User: The target is a CdvA-like coiled-coil domain-containing protein.

Target sequence: MVREEYEVIPLDPIRAMEKRIKKLEEMLQERSTASEYIELVKTNQQVVGDLIRMNTGIIDKLNNLTTALEGLIKRIDEFSSKFEVEIEVGGGESKRVKELEEENRRLKEAQEELLDKISKLEKRLNALLISRVPVRKVAQPTQATQVTIPR

Starting minibinder: GNLDALIETQKRRIATLKKAEELLKKVEELSDFLEKKLKKEKKKKDKKKIKKFIKFAKKAISAIKILIEMLRAVA

In silico complex, binder last:
């Protein structure tokens, strides 16, 4: 019968090592979870930033189109005012009529171009708004098509 | 960060929307003026010119209304 010599095998250092390993494992798990959370937050921040930049770009284009329309409307107003004050001058009358007709043609072309740009931007915006509304995915697992064998 | 950028973007949207609404009012007034002028005009050649400008004004009104709708939709 052997006694006490077997009791000299120290268990306390082994248990201390086990506690340290367990604590290290808990710290690694906590850091991994925190890292995953940080990456999720970072990804969401980047997505929000991208959406804001896209909206800013659209708003800048809308502002540019609004300013161009303001210029067009000022030209319409000026031409209508010149029409009221038109003076007939011999010899120069034909030249002035040609200038007014040329300006009217340029005005029509400018308006058509601007309306085309507005229409294209409207189509892009509508497509973006539709694509931002997610189609609900009915991704429910079809549960228990398997008839459970009782017992 | 993103909050400051969002605030600045919304300020730009609101300023542009206000400008578009003011412009809509101005072009509607211009259209009404031209229609009154058309009723008073007797020369066929001059009526035709006035009708062209009424058409331009009405197309501009339609375009501004579309811009206003887009500015309101972008939030």
């Amino acid at each position: 019968m052997v006694r006490e010599e077997y009791e000299v095998i120290p268990l306390d250092p082994i248990r201390a090592m086990e506690k340290r390993i367990k604590k290290l494992e808990e710290m690694l798990q906590e850091r991994s979870t925190a890292s995953e959370y940080i990456e999720l937050v970072k990804t969401n921040q980047q997505v929000v930033g991208d959406l804001i930049r896209m909206n800013t770009g659209i708003i800048d284009k809308l502002n540019n189109l609004t300013t161009a329309l303001e210029g067009l409307i000022k030209r319409i107003d000026e031409f209508s005012s010149k029409f009221e004050v038109e003076i007939e001058v011999g010899g120069g009358e034909s030249k002035r009529v040609k200038e007014l007709e040329e300006e009217n043609r340029r005005l029509k072309e400018a308006q058509e171009e601007l309306l085309d740009k507005i229409s294209k931007l409207e189509k892009r915006l509508n497509a973006l708004l539709i694509s931002r509304v997610p189609v609900r995915k009915v991704a429910q697992p079809t549960q228990a098509t398997q008839v459970t064998i009782p017992r | 960060g993103n909050l400051d950028a969002l605030i600045e973007t919304q300020k730009r949207r609101i300023a542009t929307l206000k400008k578009a609404e003011e412009l809509l009012k101005k072009v509607e007034e211009l259209s009404d003026f031209l229609e009154k002028k058309l009723k008073k005009e007797k020369k066929k050649k001059d009526k035709k010119k006035i009708k062209k400008f009424i058409k331009f004004a009405k197309k501009a009104i339609s375009a501004i209304k579309i811009l206003i709708e887009m500015l309101r939709a972008v939030a």

Reply: All structures and binding outcomes here are computed predictions, not measurements.

User: What happens with binder substitutions L30F, F53M and I64M? Leu30 touches target Ile76 and Asp77, Phe53 meets Phe79, and Ile64 meets Leu69 and Ile73.

Reply: Together they are predicted to be neutral, so the baseline stays. Phe30 trades target Asp77 for Ser80, Met53 adds Ile76 and Ser80, and Met64 keeps only Leu69. These sites seem to tolerate other hydrophobic shapes.

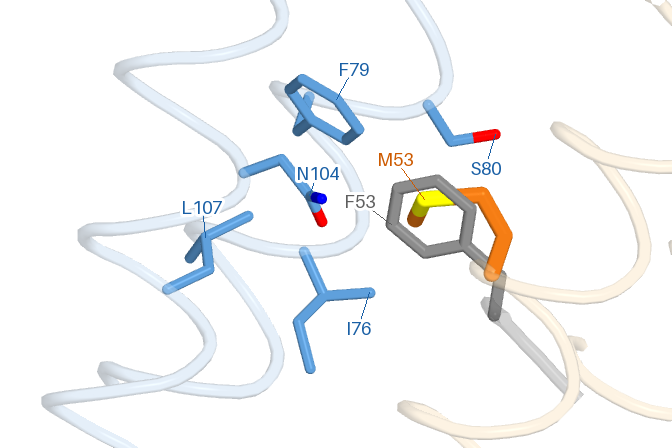
F53M near target Ile76, Phe79 and Ser80, with the old side chain gray, the new one orange and target residues blue. Here and below, any dashes link polar atoms that lie close in one sampled model; the text goes by what most predictions agree on, which may be fewer bonds.

User: And K19R? Lys19 touches target Thr66, hydrogen-bonds to Thr67 and forms a salt bridge with Glu70.

Reply: The modelled interface deteriorates. Arginine keeps those interactions and adds a hydrogen bond to target Asn63, but binder Leu30 and Phe56 lose contacts. The larger side chain may disturb packing farther along.

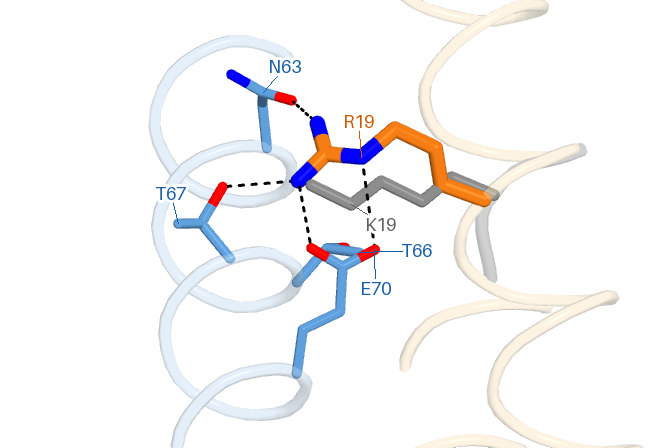
K19R beside target Asn63, Thr66, Thr67 and Glu70.

User: What about N2S, K49E and A73S? Asn2 hydrogen-bonds to target Gln45 and touches Val48 and Ile52, Lys49 lies against Phe83, and Ala73 grazes Leu129.

Reply: This set is predicted to be strongly deleterious, leaving no reliable binding arrangement. Shortening Asn2 or reversing the charge at 49 could be responsible.

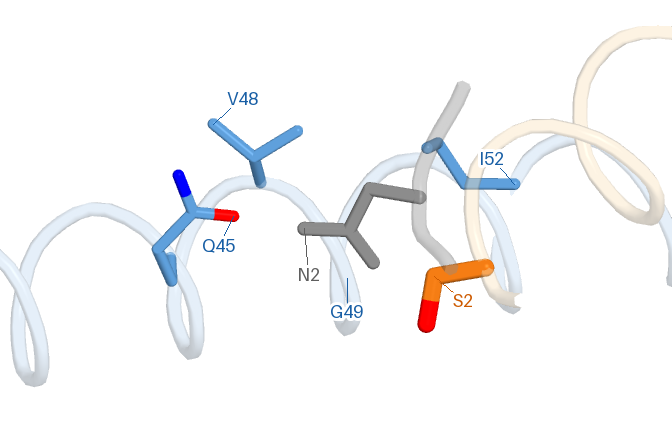
N2S overlaid on the earlier pose, near target Gln45, Val48 and Ile52.

User: How does I64R fare? Ile64 contacts target Leu69 and Ile73.

Reply: The modelled interface deteriorates sharply, and the binder's placement becomes uncertain. Burying a charge against these hydrophobic residues is probably costly.

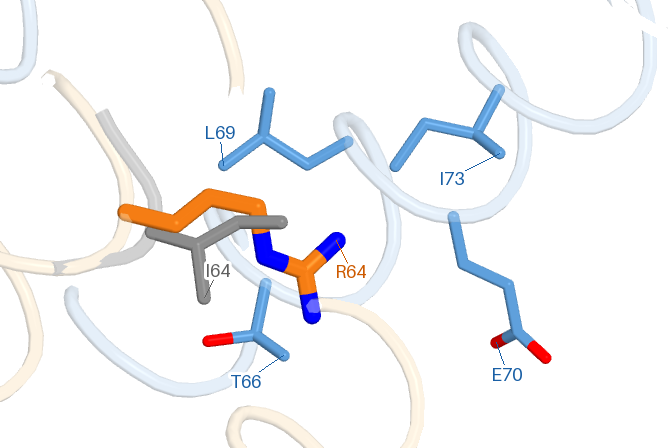
I64R overlaid on the earlier pose, near target Leu69 and Ile73.

User: Take I66T, M70L and L71Q. Ile66 touches target Ile118 and Glu122; Met70 touches Leu62, Leu121, Glu122 and Leu125; Leu71 meets Leu62.

Reply: The variant is predicted to be highly deleterious, with no dependable docking. Polar groups likely suit this leucine-rich patch poorly, though no single substitution can be blamed.

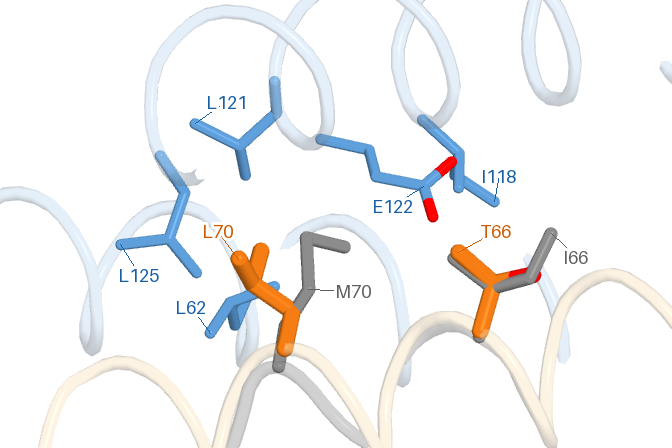
M70L and I66T overlaid on the earlier pose, near target Leu62, Ile118, Leu121, Glu122 and Leu125.

User: And T9E, L23F and L34Q? Thr9 hydrogen-bonds to target Thr56, Leu23 rests against Glu70 and Ile73, and Leu34 brushes Ser80.

Reply: The modelled interface deteriorates severely, and no clear pose emerges. Glu9 might be repelled by target Asp60, or Phe23 might crowd its site.

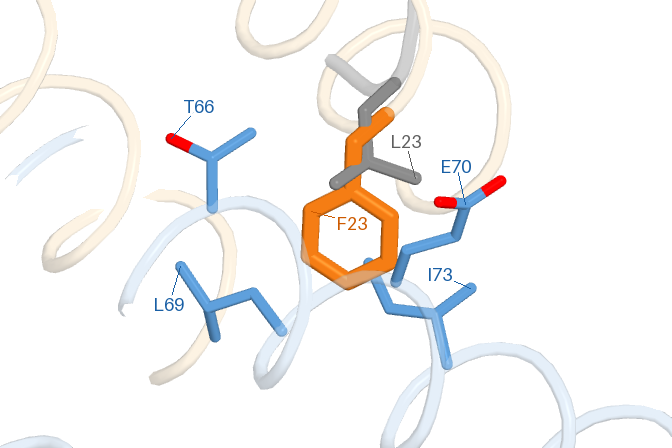
L23F overlaid on the earlier pose, near target Glu70 and Ile73.

User: What of A20M, D46N and F56M? Ala20 just reaches target Thr66, and Asp46 touches Phe83. Phe56 contacts Ile76, Asn104, Leu107, Lys108 and Gln111.

Reply: The modelled interface improves, making this the baseline. Met20 lies against target Leu62 and Thr66, Asn46 moves to Ile87, and Met56 keeps all the old partners except Asn104. Binder Lys19 loses its salt bridge but hydrogen-bonds to target Asn63. Met20 may fill spare space, although its contribution cannot be separated from the others.

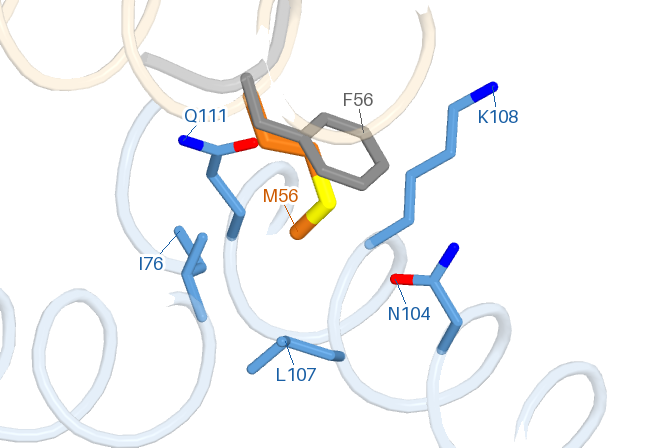
F56M among target Ile76, Asn104, Leu107, Lys108 and Gln111.

User: What does I64V do? Ile64 now touches only target Leu69.

Reply: It is predicted to be beneficial and joins the baseline. Valine retains the Leu69 contact, while binder Lys26 gains a salt bridge to target Glu70. A smaller hydrophobic side chain may let the helices settle together better.

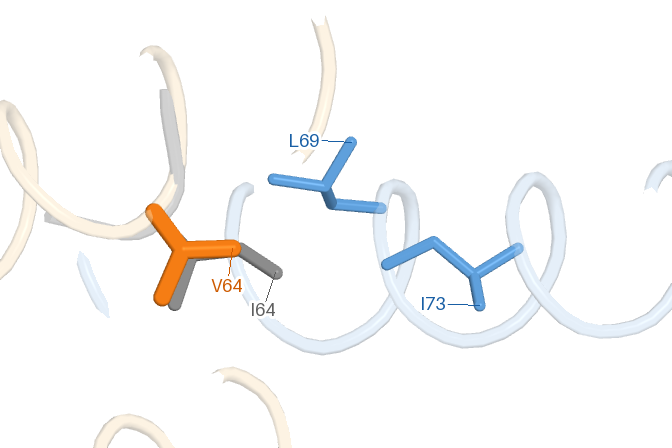
I64V beside target Leu69 and Ile73.

User: How about R12Q, K37M and K59Q? These residues form salt bridges with target Asp60, Glu84 and Glu112, respectively.

Reply: The modelled interface deteriorates greatly, leaving no trustworthy pose. Removing positive charges opposite acidic residues is a plausible cause, but this variant cannot show which matters.

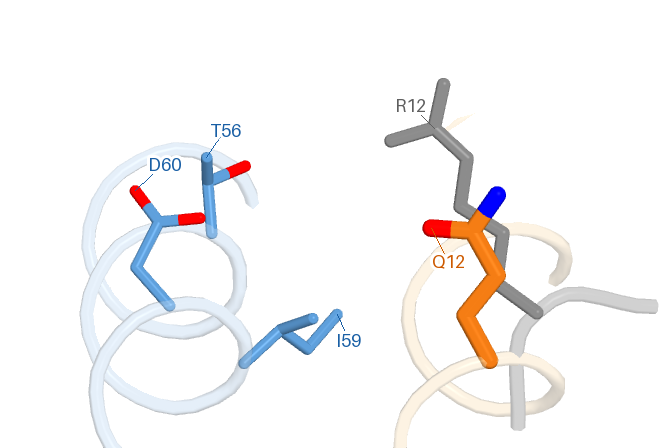
R12Q near target Thr56, Ile59 and Asp60.

User: And L30N, M56Q and M70H? Leu30 touches target Ile76 and Asp77, Met56 spans Ile76, Leu107, Lys108 and Gln111, and Met70 sits among Leu62, Leu121, Glu122 and Leu125.

Reply: A strongly deleterious effect is predicted, with the binder's position unresolved. Each substitution makes a hydrophobic contact more polar, which probably undermines the packing collectively.

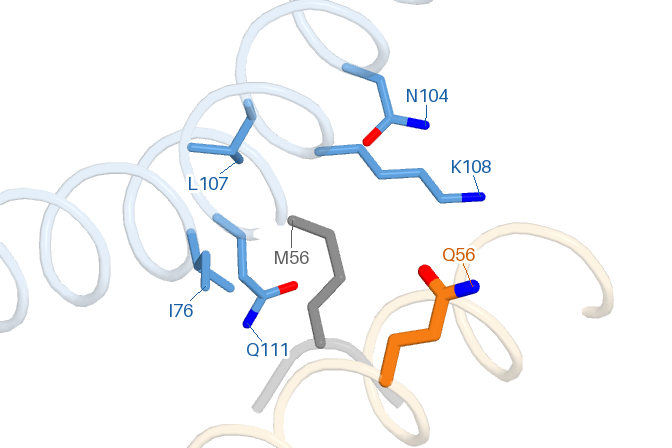
M56Q overlaid on the earlier pose, near target Ile76, Leu107, Lys108 and Gln111.

User: Consider N2V, L30K and A75S. Asn2 hydrogen-bonds to the target's Gln45 backbone, Leu30 contacts Ile76 and Asp77, and Ala75 makes a backbone hydrogen bond with Asn55.

Reply: The modelled interface deteriorates substantially and the binder shifts. Lys30 gains a salt bridge to target Asp77, but Val2 touches only Val48 and Ser75 has no stable partner. Binder Thr9 and Arg12 also lose their polar bonds, so the new charge pair apparently cannot offset the losses.

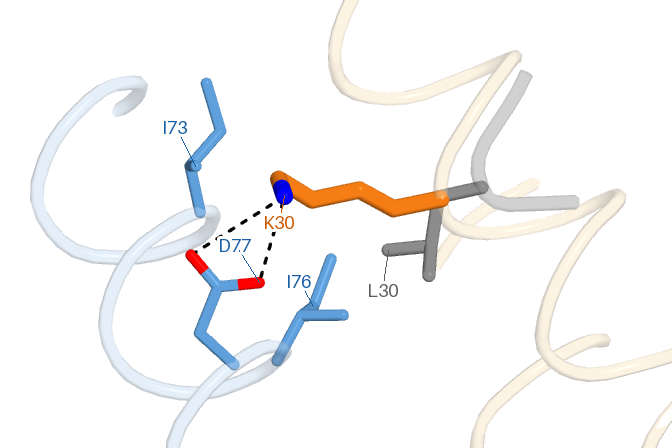
L30K beside target Ile73, Ile76 and Asp77.

User: What about K59Q alone? Lys59 lies along target Gln111 and Leu115 and pairs with Glu112.

Reply: By itself it is predicted to be severely deleterious, yielding no credible pose. Lysine's charge and long aliphatic stem may both matter. This substitution could suffice to explain the earlier result with R12Q and K37M.

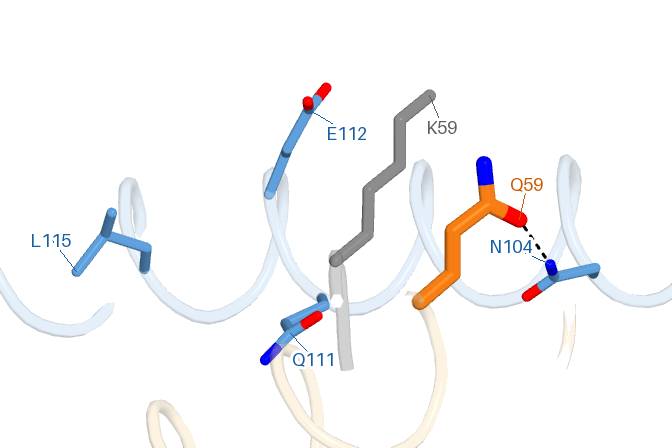
K59Q near target Gln111, Glu112 and Leu115.

User: And K55S? Lys55 has no persistent target contact.

Reply: The predicted effect is neutral, and the baseline stands. Serine finds no partner either. Binder Lys59 loses its salt bridge to target Glu112, suggesting that this bridge alone does not explain the importance of Lys59.

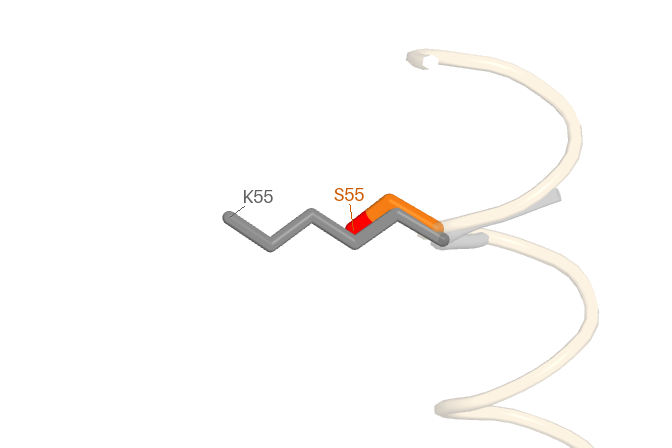
K55S, with no target residue close enough to draw.

User: How does T9L do? Thr9 touches target Asn55 and hydrogen-bonds to Thr56.

Reply: The modelled interface is essentially unchanged, so Thr9 stays. Leucine contacts target Asn55, Thr56 and Ile59, perhaps replacing the hydrogen bond with hydrophobic packing.

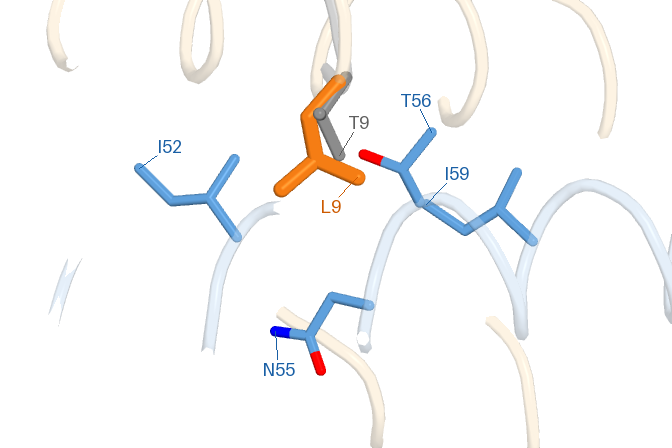
T9L near target Asn55, Thr56 and Ile59.

User: What about T9I, R13K and V74L? Thr9 meets target Asn55 and Thr56, Arg13 touches Ile59, and Val74 contacts Asn55, Ile58, Ile59 and Leu125.

Reply: The combination is predicted to be neutral and is not kept. Ile9 moves to target Ile52, Lys13 retains Ile59, and Leu74 keeps Ile58 and Ile59. Preserved hydrophobic contact may explain the tolerance.

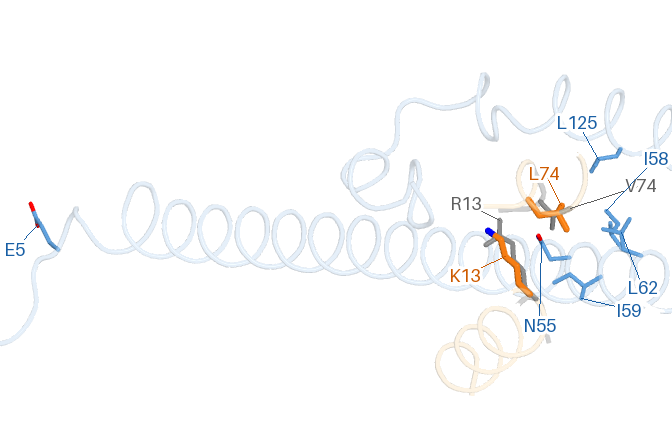
V74L and R13K near target Asn55, Ile58, Ile59 and Leu125.

User: And K45H? Lys45 makes no lasting contact with the target.

Reply: The modelled interface holds steady, as does the baseline. Histidine also has no consistent partner, so this position probably contributes little.

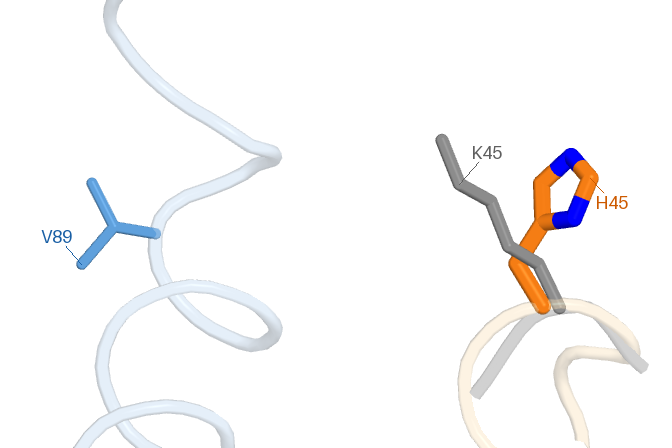
K45H near target Val89.

User: Which design is best overall?

Reply: The one carrying A20M, D46N, F56M and I64V. Its interface is confidently predicted and greatly improved over the start.

Final sequence: GNLDALIETQKRRIATLKKMEELLKKVEELSDFLEKKLKKEKKKKNKKKIKKFIKMAKKAISAVKILIEMLRAVA

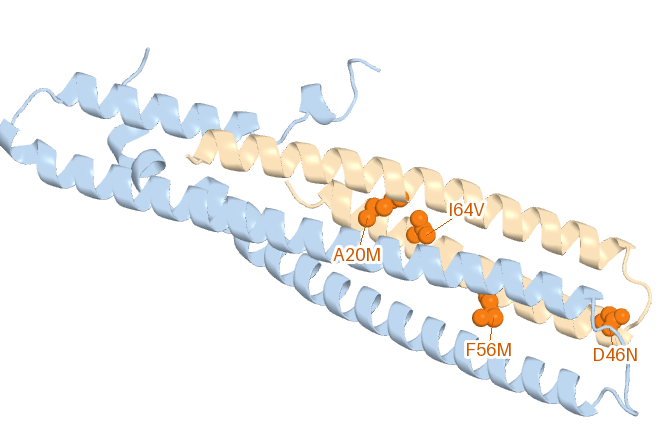
The final complex, with the target pale blue, the binder pale orange and changed side chains as orange spheres.

User: What does this target want from a binder?

Reply: The predictions favor hydrophobic side chains along its helices. Binder Met20, Leu23, Val27 and Leu30 cover the target from Leu62 to Asp77, and Phe53 meets Phe79 and Phe83. Met56, Leu67 and Met70 each bridge two target segments, reaching from Ile76, Leu65 and Leu62 to Leu107, Ile118 and Leu125, respectively. Opposite target Leu69, binder position 64 does best with compact valine.

Among charged binder residues, the predictions favor lysine over glutamine at 59 and over arginine at 19. Arg12 and Lys37 complement target Asp60 and Glu84, though their individual value is untested. Binder positions 9, 45 and 55 allow some variety.

The changes to avoid are arginine at 64, glutamine at 59 and, on evidence from combined substitutions only, polar replacements in the hydrophobic contacts at 30, 56, 66, 70 and 71.